Q: What is the target, and where does the binder sit on it?

A: It is an anti-sigma factor antagonist from Micromonosporaceae. The binder, a nanobody, covers a site made of loops rich in acidic residues and a neighbouring, largely hydrophobic helical surface. All structures and binding outcomes here come from computation, not measurement.

Q: Here is the target sequence: MTEQPATSLDRDDGTVTVRLHGEVDVLTVDEVRMALAEAIRSRPASVVVDLADLTFIDSTGLGAIVFGFQRAREADIAFALARPPAGIHRLLVLSGVLEVIKLSA

And the starting nanobody, numbered sequentially rather than by an antibody scheme: EVQLVESGGGLVQAGGSLRLSCAASGFTDDFSRTYWYRQAPGKQRVVVASISRSGISHYSNSVKGRFTISRDNAKNTVYLQMNSLKPEDTAVYYCARDEFTDEGFVDHWGQGTQVTVSS

Each mutant is compared with the parent, the best design so far. What should S32Y do to target engagement?

A: Probably strengthen it, so this mutant becomes the parent. In CDR1, serine and tyrosine alike only graze target F56. Elsewhere, binder S54 gains a hydrogen bond to target E23, while binder R33 stops packing against that glutamate. The local contacts don't explain the gain.

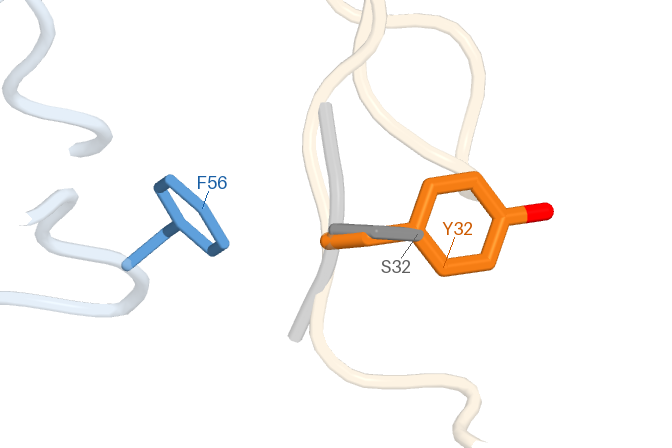
S32Y beside target F56, with the old side chain gray, the new one orange and target residues blue. In every panel, a dashed line is a polar contact in that particular model; a bond that most other predictions lack is treated as absent in the text.

Q: I'm deciding whether to order F31Y. Does it bind better or worse than the parent?

A: Better; predicted binding improves, and the swap is kept. Either ring at this CDR1 position rests against target F56 and L91, but tyrosine adds a hydrogen bond to the backbone of target I57. Its hydroxyl likely supplies a polar anchor without sacrificing the packing.

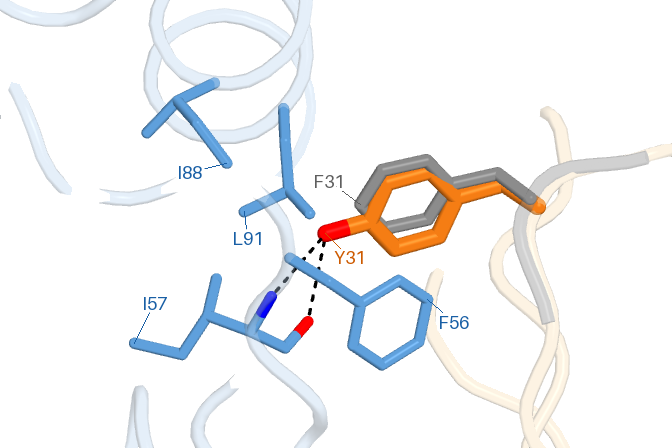
F31Y with target F56, I57, I88 and L91.

Q: Tell me whether I56R raises binding.

A: It doesn't; it lowers predicted binding. Both side chains lie against target E23 from CDR2, and arginine forms no salt bridge despite the opposite charge. It may pay for confining a long, charged side chain and get little back.

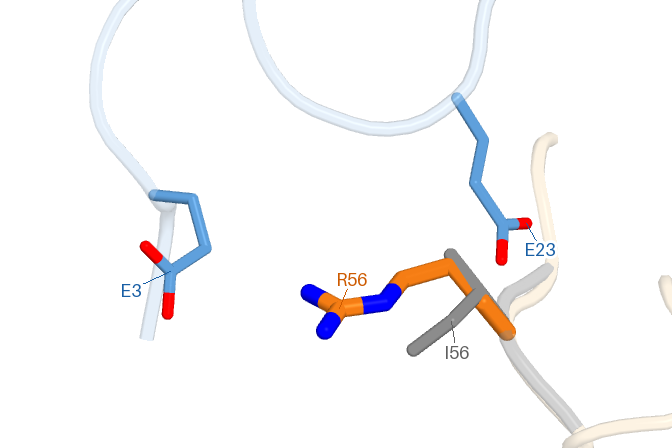
I56R with target E3 and E23.

Q: Does H58F strengthen or weaken the complex?

A: It weakens the modelled complex. This CDR2 histidine nestles against target E23, D25, L27 and T28 and hydrogen-bonds to D25. Phenylalanine keeps those neighbours but cannot make the bond, which probably leaves the aspartate less well satisfied. A new contact between binder F100 and target S95 doesn't make up for it.

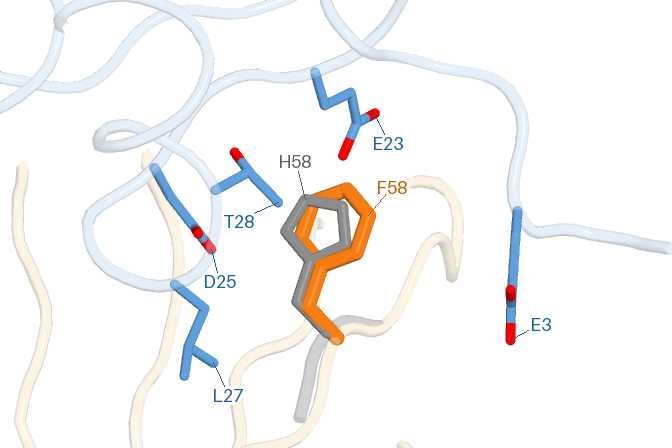
H58F among target E23, D25, L27 and T28.

Q: If the binder carried Y35W, would its binding get stronger?

A: No, it is predicted to weaken sharply. This CDR1 tyrosine sits against target D25 and V26 and hydrogen-bonds to target D58. With tryptophan, the binder cannot be placed reliably. The larger ring, lacking the hydroxyl, plausibly fits neither the space nor the bond.

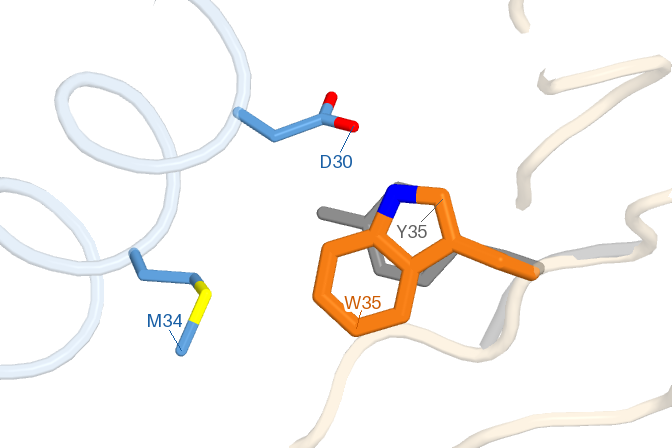
Y35W with target D30 and M34, the old binder laid onto the new pose.

Q: Predict the consequence of H58Y for target engagement.

A: Probably much weaker engagement. The parent's histidine hydrogen-bonds to target D25, whereas the mutant has no trustworthy binding arrangement from which to read contacts. Since phenylalanine also loses ground, this spot seems to need a small polar ring, and a hydroxyl on a larger one is no substitute.

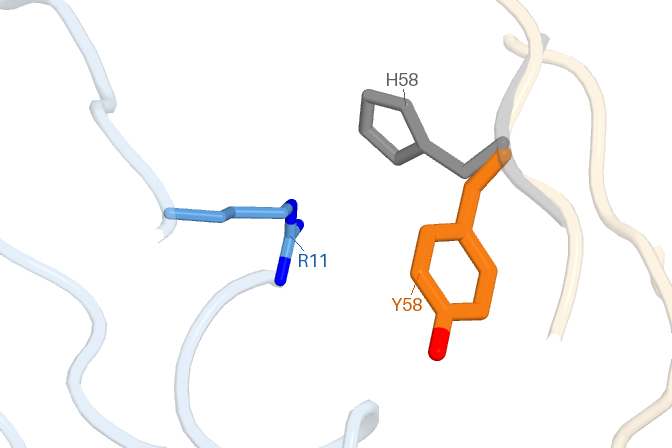
H58Y with target R11, the old binder laid onto the new pose.

Q: Would Y31R bind better or worse than the parent?

A: Worse; computed binding drops. Arginine only brushes target F56, giving up tyrosine's contact with target L91 and its bond to the I57 backbone. Binder D102 also loses its salt bridge to target R90, and binder F105 trades target L91 for L62. A flexible, charged chain seems poorly suited to this hydrophobic patch.

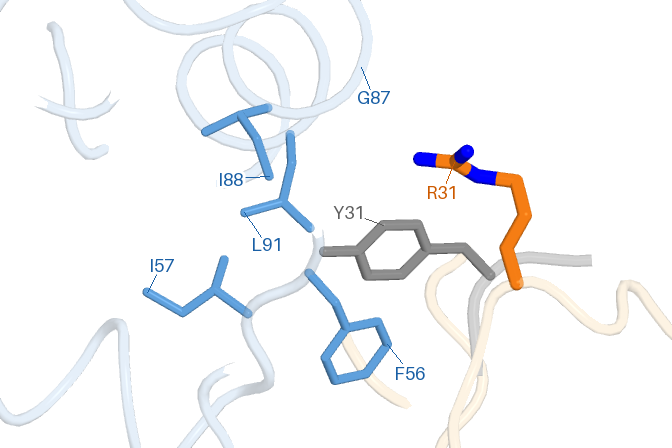
Y31R with target F56, I57, G87, I88 and L91.

Q: Say whether Y35N raises binding.

A: It doesn't; it lowers predicted binding greatly, and no dependable pose emerges. Asparagine can form hydrogen bonds, but is probably too short to reach target D58 while covering D25 and V26. Taken with tryptophan, this suggests that tyrosine's shape and hydroxyl are needed together.

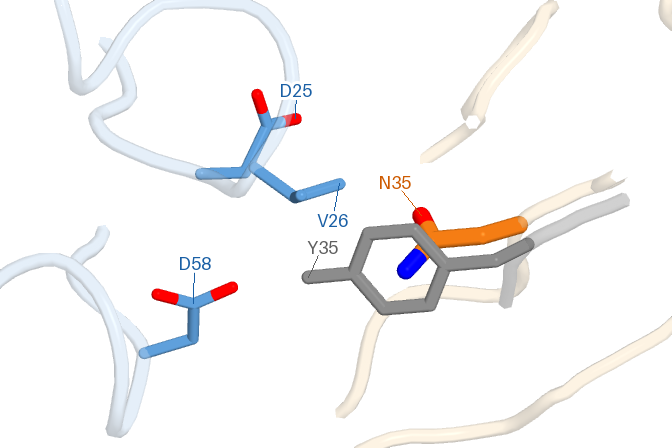
Y35N with target D25, V26 and D58.

Q: Does F105W strengthen or weaken the complex?

A: Neither, by the prediction, so the parent stays. Both rings at this CDR3 position lean on target D58, S59 and L91, and binder F100 picks up target S95 in the mutant. There appears to be room for extra bulk, but no reward for it.

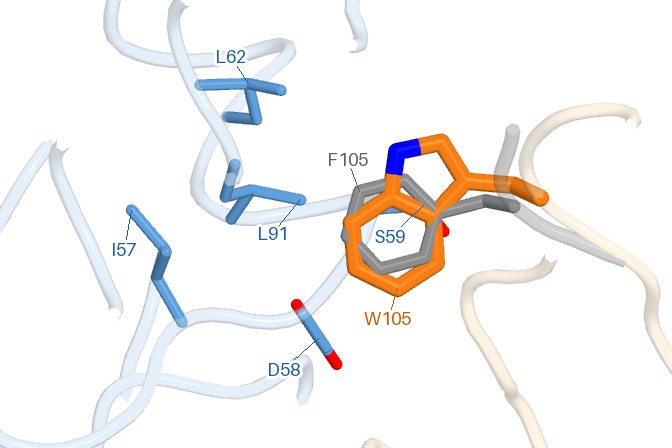
F105W with target D58, S59, L62 and L91.

Q: With I56T, would binding get stronger?

A: No, it is expected to weaken instead. Threonine stays against target E23 and even adds a hydrogen bond to it, so the contacts alone don't explain the loss. With arginine also worse, the position may prefer a hydrophobic side chain; a new hydrogen bond has to repay the cost of displacing water.

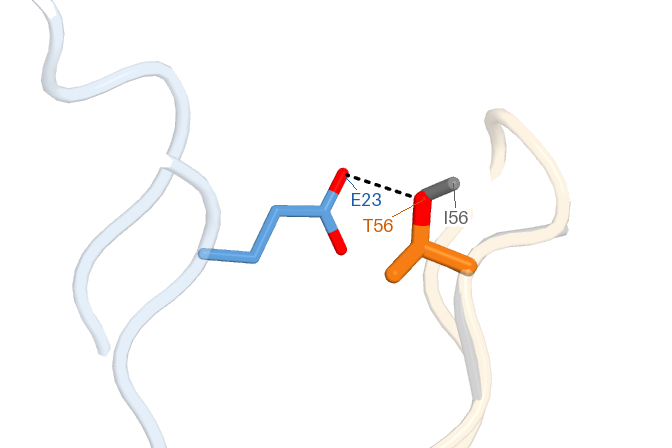
I56T beside target E23.

Q: What should S54M do to engagement?

A: Probably nothing much, and it isn't carried forward. This CDR2 serine hydrogen-bonds to target E23, while methionine only skims it. That bond seems dispensable, perhaps because binder R33 and S52 also engage the same glutamate.

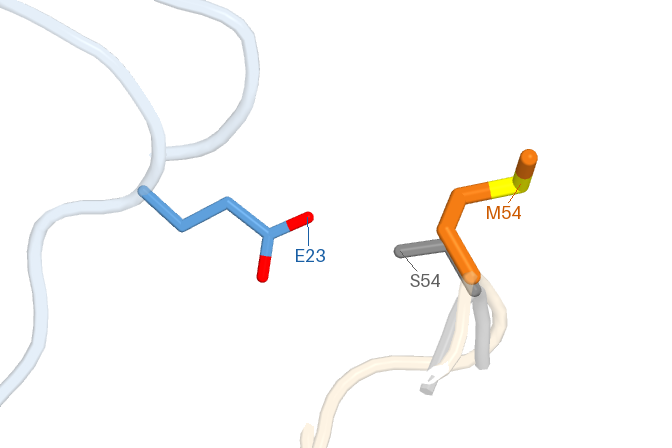
S54M beside target E23.

Q: Suppose I order D98E. Does it bind better or worse?

A: Better; predicted binding improves, and this mutant is the new parent. Both acids at this CDR3 position hydrogen-bond to the side chain and backbone of target S59, and both lie near the negative charge of target D58. Glutamate also packs against S59. Its extra methylene may allow a snugger fit, though the like charges remain close.

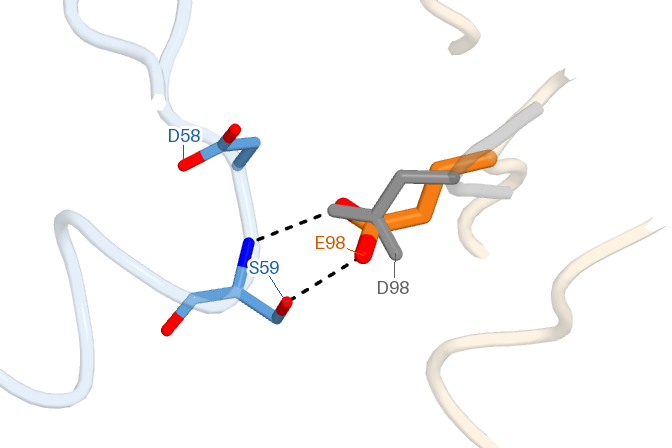
D98E with target D58 and S59.

Q: Does F105Q raise binding?

A: It doesn't; computed binding is flat, and the parent stands. Phenylalanine covers target D58, S59 and L91, whereas glutamine hardly reaches S59, and the salt bridge from binder D102 to target R90 goes too. However, binder Y31 gains target I88, and binder F100 gains target S59 and L62, so neighbouring rings may compensate.

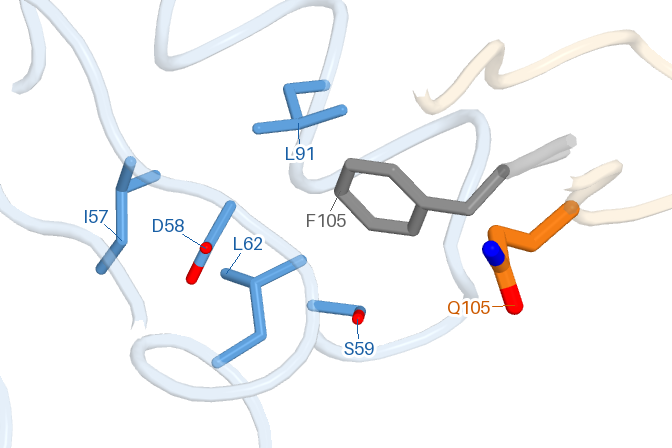
F105Q with target D58, S59, L62 and L91.

Q: Is the complex strengthened or weakened by Y31A?

A: Weakened, in the model. Alanine keeps only a glancing contact with target F56, losing target L91 and the bond to the I57 backbone. Binder F105 gains target L62, but binder D102 loses its pairing with target R90. As with arginine, removing the ring and its hydroxyl is the likely cost.

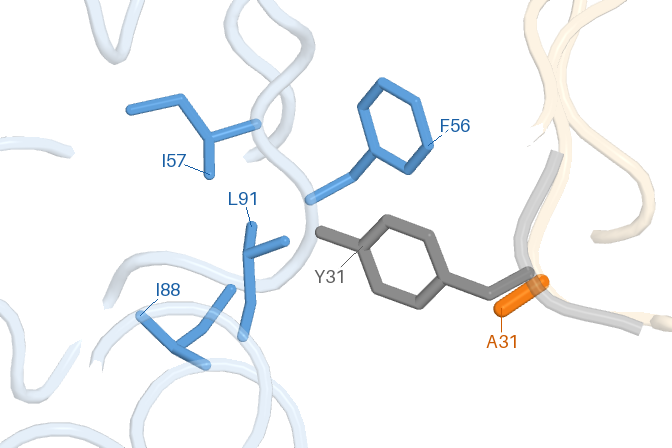
Y31A with target F56, I57, I88 and L91.

Q: If the binder carried S52H, would it hold the target more tightly?

A: No, its hold is predicted to weaken. Histidine preserves this CDR2 serine's hydrogen bond to target E23 and adds packing against target E23 and F56. Those contacts don't account for the drop, though a bulkier side chain might strain the surrounding polar network.

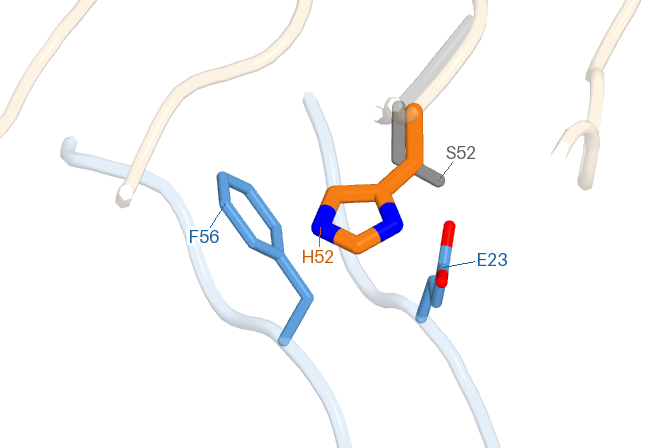
S52H with target E23 and F56.

Q: Predict what R33Y does to engagement.

A: It probably becomes far weaker. This CDR1 arginine forms salt bridges with target E23 and D25 and lies against target D25 and F56. With tyrosine, the prediction settles on no credible pose. A neutral ring cannot replace the charge pairing, which likely anchors the binder on this acidic loop.

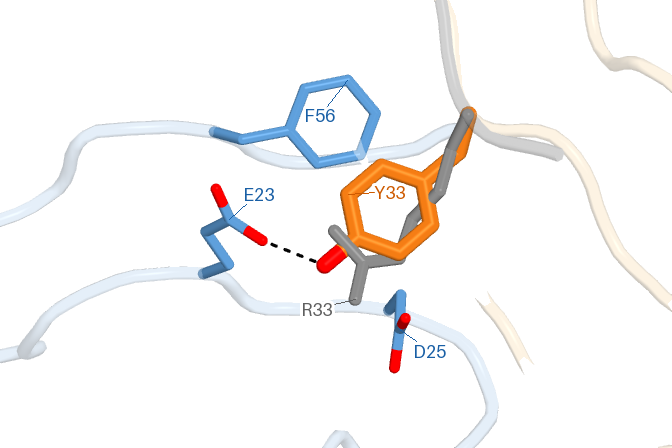
R33Y with target E23, D25 and F56.

Q: Which design comes out best overall?

A: The one carrying F31Y/S32Y/D98E. It is predicted to bind far better than the start, and its interface is modelled with confidence. Its sequence is: EVQLVESGGGLVQAGGSLRLSCAASGFTDDYYRTYWYRQAPGKQRVVVASISRSGISHYSNSVKGRFTISRDNAKNTVYLQMNSLKPEDTAVYYCAREEFTDEGFVDHWGQGTQVTVSS

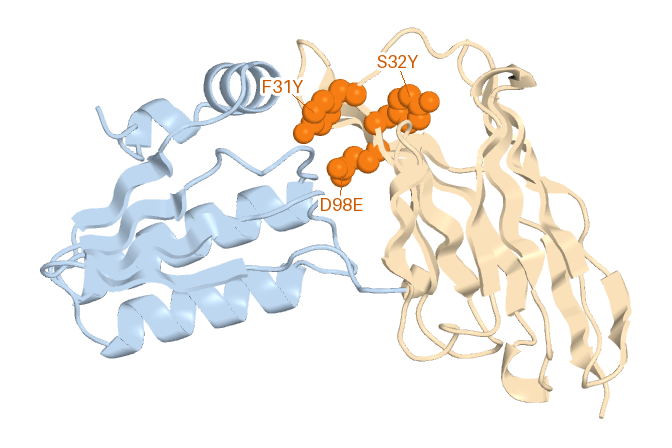
The whole final complex, with the target pale blue, the binder pale orange and the side chains that differ from the start as orange spheres.

Q: So what does this target want from a binder?

A: At the target's acidic loops, the predictions favor precisely fitted partners: binder R33 pairing with target E23 and D25, binder H58 bonding to target D25, and binder Y35 reaching target D58. Around target E23, they prefer a small serine at binder position 52 and a hydrophobic isoleucine at 56.

Toward the helices, they favor tyrosine at binder position 31, combining hydrophobic packing with a backbone hydrogen bond, and glutamate over aspartate at 98, against target S59. Tyrosine at 32 helps for unclear reasons. Binder F100 meets target L91 and L94, and binder D102 pairs with target R90, though neither is varied here. Binder positions 54 and 105 tolerate the swaps tried.

The predictions argue most strongly against trading the binder's R33 for a neutral ring, resizing Y35 or putting tyrosine at 58. They also disfavor phenylalanine at 58, losing the ring at 31, adding bulk at 52 and making 56 polar, even where the swap brings an extra contact.